The starting design is a nanobody that sits against a mostly helical surface of an Hpt domain-containing protein from Flavobacteriaceae, making contact chiefly through CDR2 and CDR3.

Target sequence: MTEQPNLEYINQLSGDDMDFKQQFITILKEEFPLEKEVYYDHVENARLKQTADIVHKIKHKFNILGLHNSYEVAVRYEKELLEGRTHSETEFKSILKKVETYLDII

Starting nanobody: EVQLVESGGGLVQPGGSLRLSCAASGGTSGSYAWGWFRQAPGKEREFVAAIEVPYGLTAYADSVKGRFTISADNSKNTAYLQMNSLKPEDTAVYYCAKFYPGSSKDWGQGTLVTVSS

Residues are numbered sequentially along each chain, not by an antibody scheme. In CDR2, the nanobody's E52, Y55 and L57 cover the target's F20, Q23, F24 and I27, and Y55 hydrogen-bonds to target E31 and K61. Nanobody A59 and the backbone of Y60 meet target D17. Nanobody A33 and F99 rest against target L13, S31 against I64, and P101 against Y9 and N63.

All structures and binding outcomes here are computed by a structure prediction model, not measured. Each mutant is made from the running best, initially the starting design, and compared with it.

## Mutant 1

What happens when CDR1 receives G30A and A33L?

The mutant ranks far worse, and both changes are dropped. Nanobody G30 only grazes target H60, whereas A33 lies against target L13. Leucine may be too large where a methyl group fits, but the mutant has no reliable pose to confirm this, and G30A could contribute.

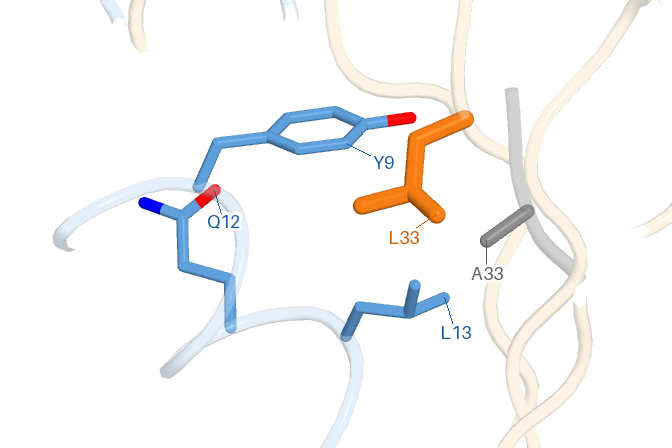
A33L beside target Y9, Q12 and L13, with the old side chain gray, the new one orange and target residues blue. In every panel, a dashed line is a polar contact in that particular model; some don't hold up in repeat predictions, and the text doesn't count them.

## Mutant 2

How does Y55F fare together with Y100K?

Predicted binding is weaker, so neither stays. Phenylalanine keeps the CDR2 ring that covers target F24 and I27 but lacks the hydroxyl for bonding to E31 and K61. Y100K puts a charge in CDR3, at the fringe of target Y9. The model cannot place this mutant confidently, and either change could be responsible.

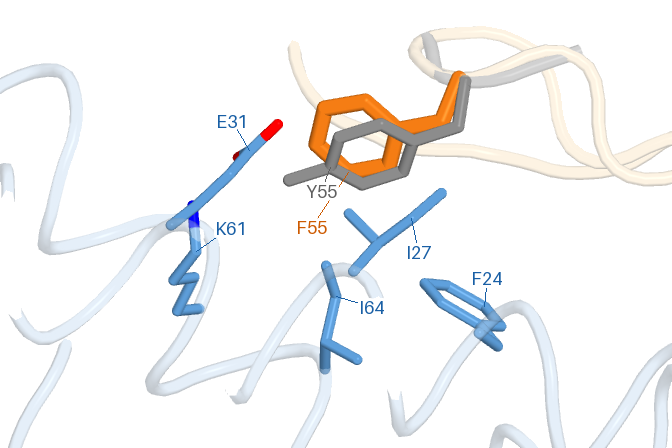
Y55F overlaid on the earlier pose, near target F24, I27, E31 and K61.

## Mutant 3

What follows from Y32I in CDR1 and P101V in CDR3?

The pair ranks much lower and is set aside. Nanobody Y32 hardly reaches target Y9, while P101 nestles against Y9 and N63. Valine removes proline's backbone constraint and might reshape the loop, though no dependable pose emerges to show it.

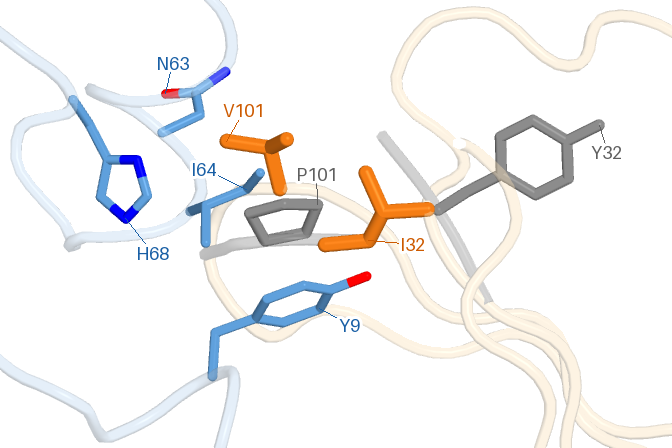
P101V and Y32I overlaid on the earlier pose, near target Y9, N63 and I64.

## Mutant 4

What is the effect of S31T with T58I?

They are expected to reduce affinity, and the starting design stands. S31T adds a methyl group where CDR1 meets target I64. T58I replaces a CDR2 hydroxyl with hydrocarbon at the margin of target D17 and F20. The mutant's placement is uncertain, and the old contacts do not explain the loss.

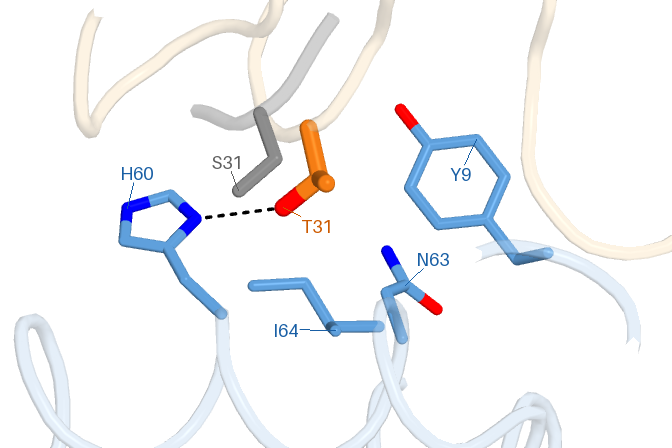
S31T beside target H60, N63 and I64.

## Mutant 5

How do A33I and A50M affect the ranking?

The mutant ranks far lower and is discarded. Nanobody A33 touches target L13, and A50 in CDR2 lies just at its edge. Larger hydrophobic side chains suit leucine chemically, but the lack of a credible pose suggests there may be too little room for them.

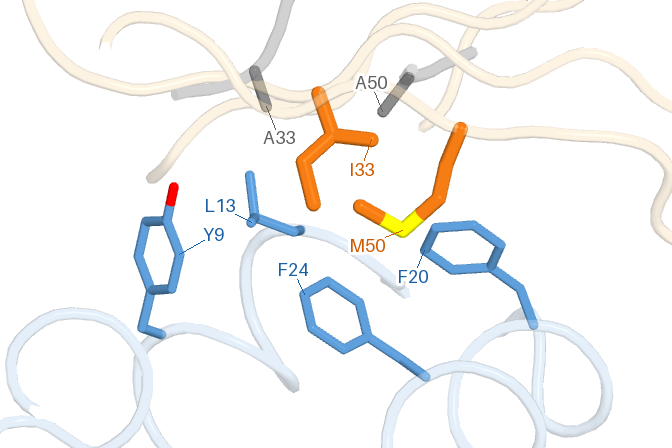
A33I and A50M near target Y9, L13, F20 and F24.

## Mutant 6

What about Y32N combined with A50H?

Predicted binding is greatly reduced, and neither is kept. Y32N removes a ring only loosely associated with target Y9, and A50H brings a polar ring toward target L13. Crowding at nanobody position 50 would fit this result and the previous one, but the pose is unresolved and neither mutant isolates that position.

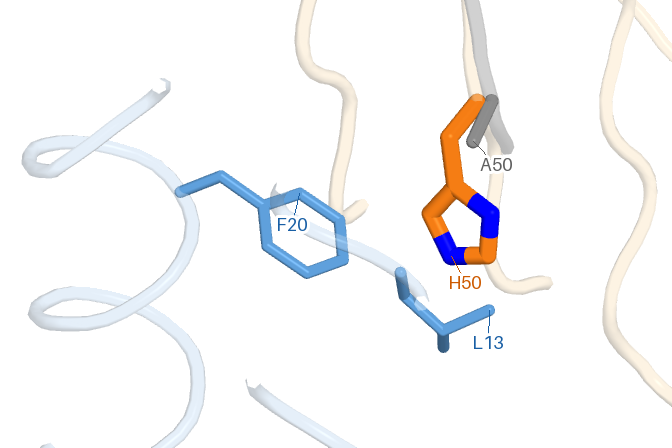
A50H overlaid on the earlier pose, near target L13 and F20.

## Mutant 7

What do F99W and Y100Q do in CDR3?

The mutant ranks far better and becomes the running best, with both changes. Where F99 meets only target L13, W99 also lies against Y9 and hydrogen-bonds to Q12. Tryptophan's broader ring and NH group plausibly suit this partly polar patch, although it is not tested alone. Q100, like the tyrosine it replaces, only brushes target Y9.

Elsewhere, the backbone of nanobody Y32 gains a hydrogen bond to target Y9, A50 settles against L13, and framework K65 forms a salt bridge with D17.

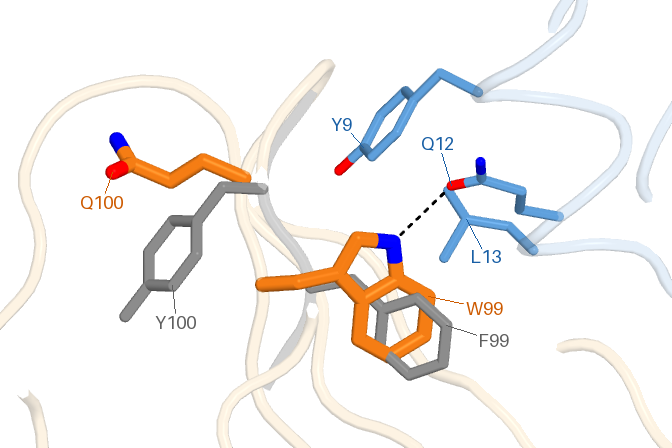
F99W and Y100Q beside target Y9, Q12 and L13.

## Mutant 8

How does the running best respond to P101M and G102S?

Predicted binding is much weaker, so the pair is dropped. Nanobody P101 now touches target Y9, N63 and I64, while G102 skims H68. Replacing adjacent proline and glycine residues could alter the CDR3 turn in this setting, but without a trustworthy pose neither change can be singled out.

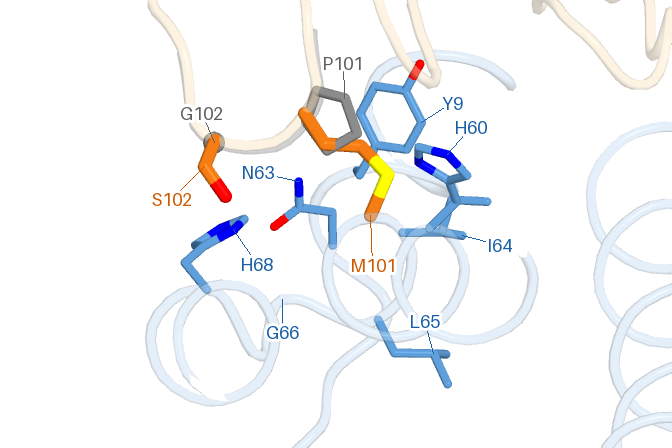
P101M and G102S overlaid on the earlier pose, near target Y9, N63, I64 and H68.

## Mutant 9

Where does a mutant with S31G and Y55Q rank?

It ranks far below the running best, which stays. S31G removes the side chain touching target I64. Y55Q retains hydrogen-bonding ability but gives up the ring over target F24 and I27. Lost aromatic packing is a reasonable suspect, though the model finds no convincing arrangement.

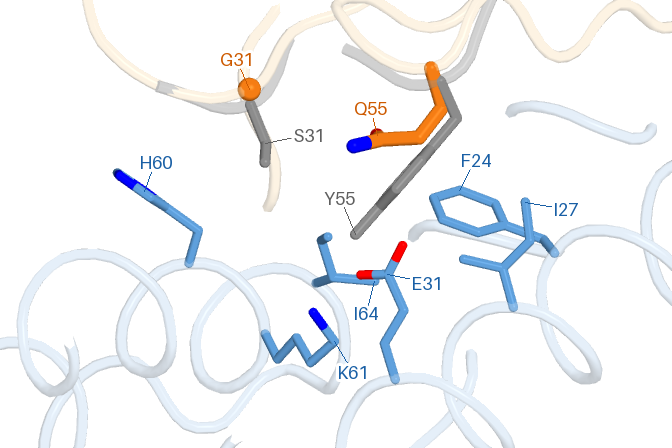
Y55Q and S31G overlaid on the earlier pose, near target F24, I27, E31 and I64.

## Mutant 10

What results from G30P, A50P, T58F and W99Y together?

The set is expected to reduce affinity sharply and is not retained. Nanobody G30 and T58 are peripheral, but A50 touches target L13, and W99 engages Y9, Q12 and L13. The prolines may strain the backbone, and tyrosine may not reproduce tryptophan's contacts. No firm pose is available to separate these possibilities.

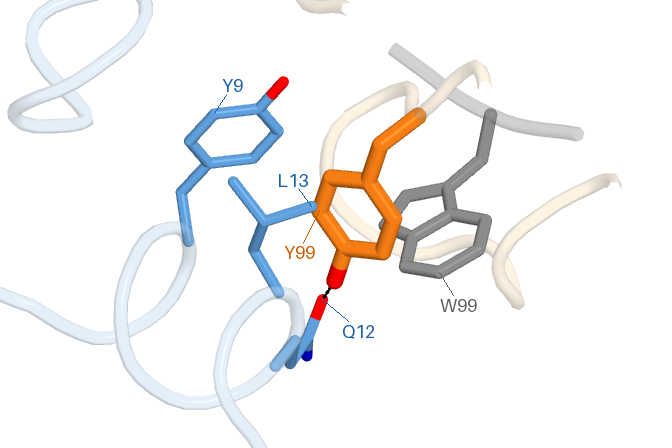
W99Y beside target Y9, Q12 and L13.

## Mutant 11

How do L57P and P101I fare?

The mutant ranks much worse, and both are discarded. Nanobody L57 spans target F20, Q23, F24 and I27. Proline has less reach and no backbone NH, so it could disturb CDR2, while isoleucine adds a branched side chain near target Y9, N63 and I64. The resulting pose is too uncertain to interpret.

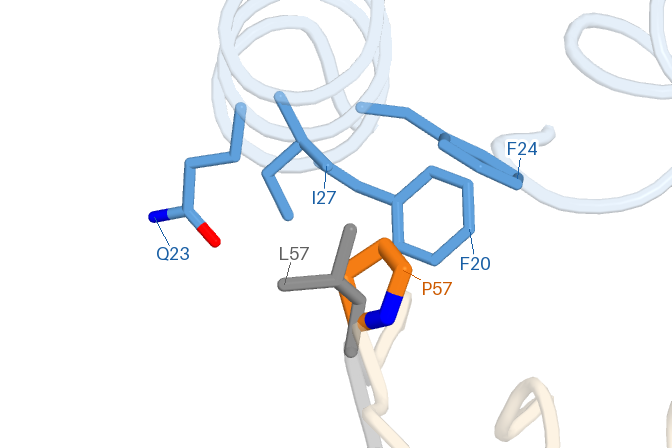
L57P overlaid on the earlier pose, near target F20, Q23, F24 and I27.

## Mutant 12

What happens with Q100E and G102S?

Predicted binding is essentially unchanged, and the running best stays. Nanobody E100 remains at the edge of target Y9, while S102 makes fuller contact with H68 than glycine does. Serine thus appears tolerated beside P101, and position 100 seems to contribute little directly.

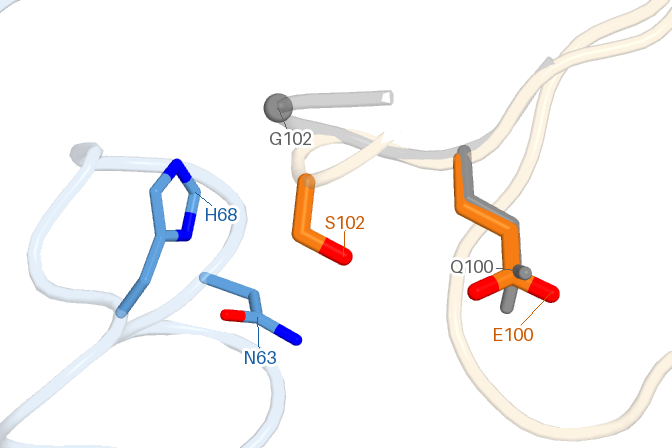
G102S and Q100E with target N63 and H68.

## Mutant 13

What is the outcome of P101A with S103R?

The mutant ranks far lower, so neither carries forward. P101A shrinks the nanobody side chain facing target Y9, N63 and I64. S103R adds bulk and charge at a CDR3 position with no consistent target contact. Lost packing may matter, but the model offers no reliable complex to check.

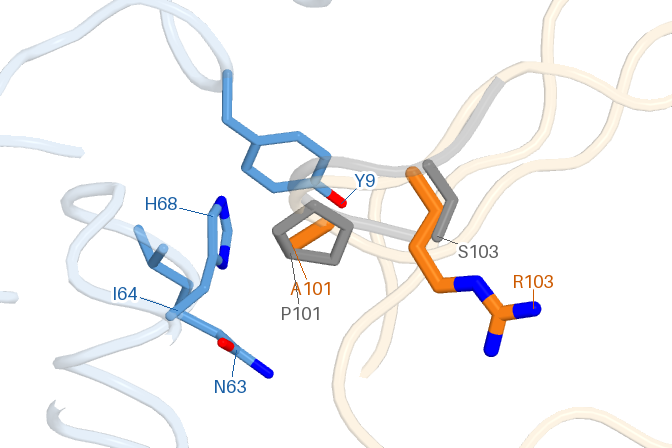
P101A and S103R overlaid on the earlier pose, near target Y9, N63, I64 and H68.

## Mutant 14

What does E52Y do in combination with P101M?

Predicted binding is improved, and both changes enter the running best. Nanobody E52 holds a carboxylate against the hydrophobic target residues L13, F20 and F24. Y52 instead contacts Y9, L13, F24 and I64, probably a better chemical match. M101 keeps target N63 and reaches Y71, leaving Y9 and I64.

Nanobody Y32 now meets target H60, W99 leans on Q12, and the G102 backbone bonds to N63. The S31 contact with target I64 and the Y32 backbone bond to Y9 disappear. P101M also appears in the much lower-ranked mutant 8, so its effect seems to depend on the accompanying changes.

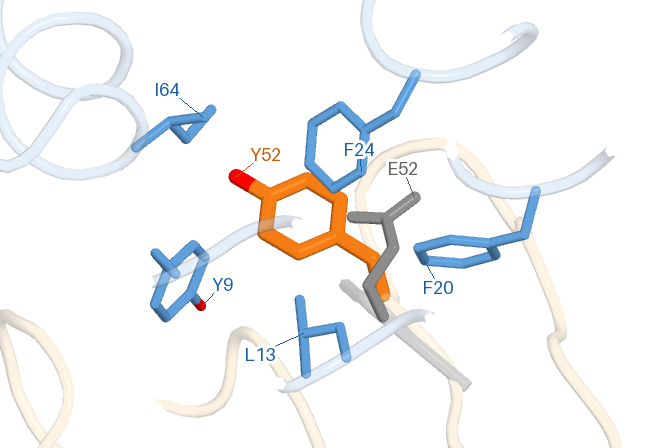
E52Y among target Y9, L13, F20, F24 and I64.

## Mutant 15

How do A33M and Y52V compare with the running best?

Together they rank far worse and are dropped. Valine cannot match the reach of nanobody Y52 across target Y9, L13, F24 and I64, and methionine again enlarges position 33 beside L13. Either could explain why no well-defined pose is found.

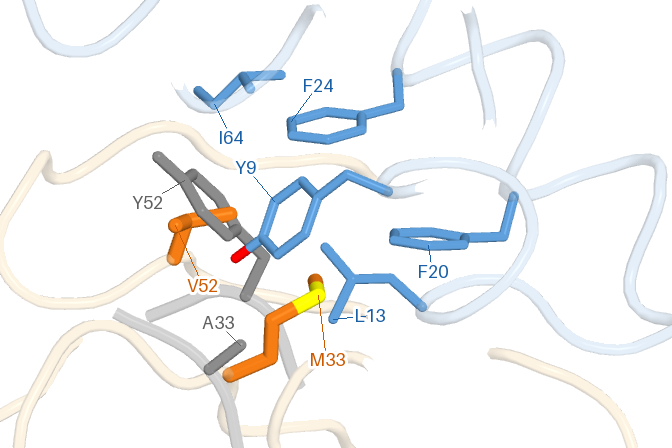
Y52V and A33M near target Y9, L13, F24 and I64.

## Mutant 16

What comes of Y32A, Y55W, T58S and G102S?

This combination is expected to enhance affinity, and all four are kept. Nanobody W55 loses tyrosine's hydrogen bond to target E31 but still contacts F24, I27 and E31 and adds L28, suggesting that ring surface matters more here than the hydroxyl. S102 retains the backbone bond to target N63, adds hydrogen bonds to its backbone and side chain, and touches Y9.

Nanobody A32 gives up target H60 and only grazes Y9, while S58 stays peripheral. Y52 loses target Y9, and L57 loses I27. No single change can be credited with the gain.

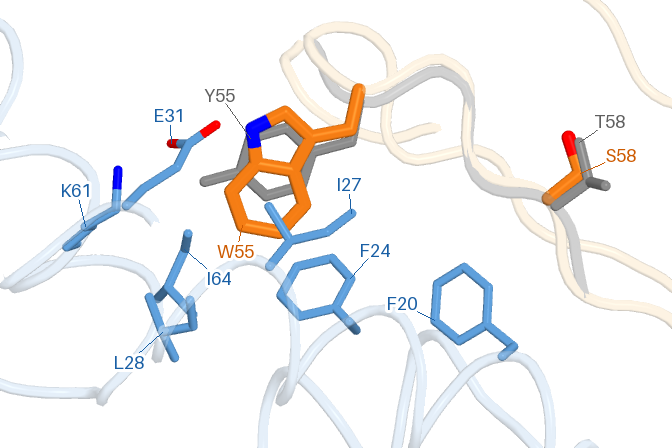
Y55W and T58S with target F20, F24, I27, L28 and E31.

## What the target wants

Mutant 16 is the overall best, ranking far above the start with a confidently predicted interface. It carries Y32A, E52Y, Y55W, T58S, F99W, Y100Q, P101M and G102S.

Final nanobody: EVQLVESGGGLVQPGGSLRLSCAASGGTSGSAAWGWFRQAPGKEREFVAAIYVPWGLSAYADSVKGRFTISADNSKNTAYLQMNSLKPEDTAVYYCAKWQMSSSKDWGQGTLVTVSS

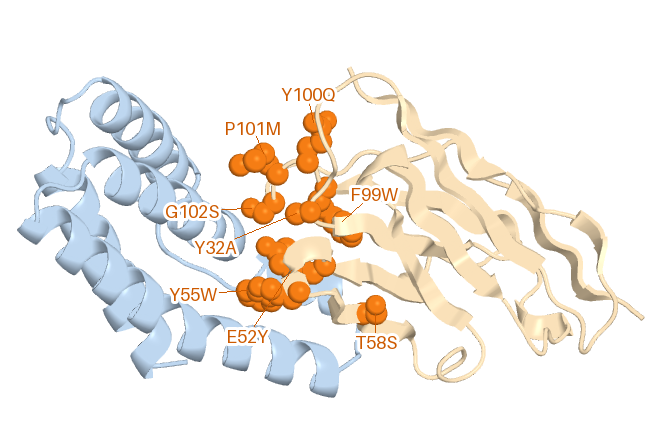
The final complex, with the target pale blue, the nanobody pale orange and side chains that differ from the start as orange spheres.

The predictions favor large aromatic side chains on the target's helical face: nanobody Y52 against L13, F24 and I64, W55 against F24, I27, L28 and E31, and W99 against Y9 and L13, with a hydrogen bond to Q12. Nanobody L57 supplies aliphatic cover for target F20 and F24. Alanines at 33 and 50 fit around target L13, which framework F47 also touches.

At the edges, the favored design pairs nanobody K65 and the Y60 backbone with target D17. In CDR3, flexible M101 reaches target Y71, small polar S102 bonds to N63, and S103 meets H68.

The predictions discourage enlarging positions 33 or 50, removing the rings at 52 or 55, shrinking W99, and putting proline at 50 or 57. Every change is tested in combination, so these preferences are inferences, and those at 101 and 102 appear especially dependent on the rest of the design.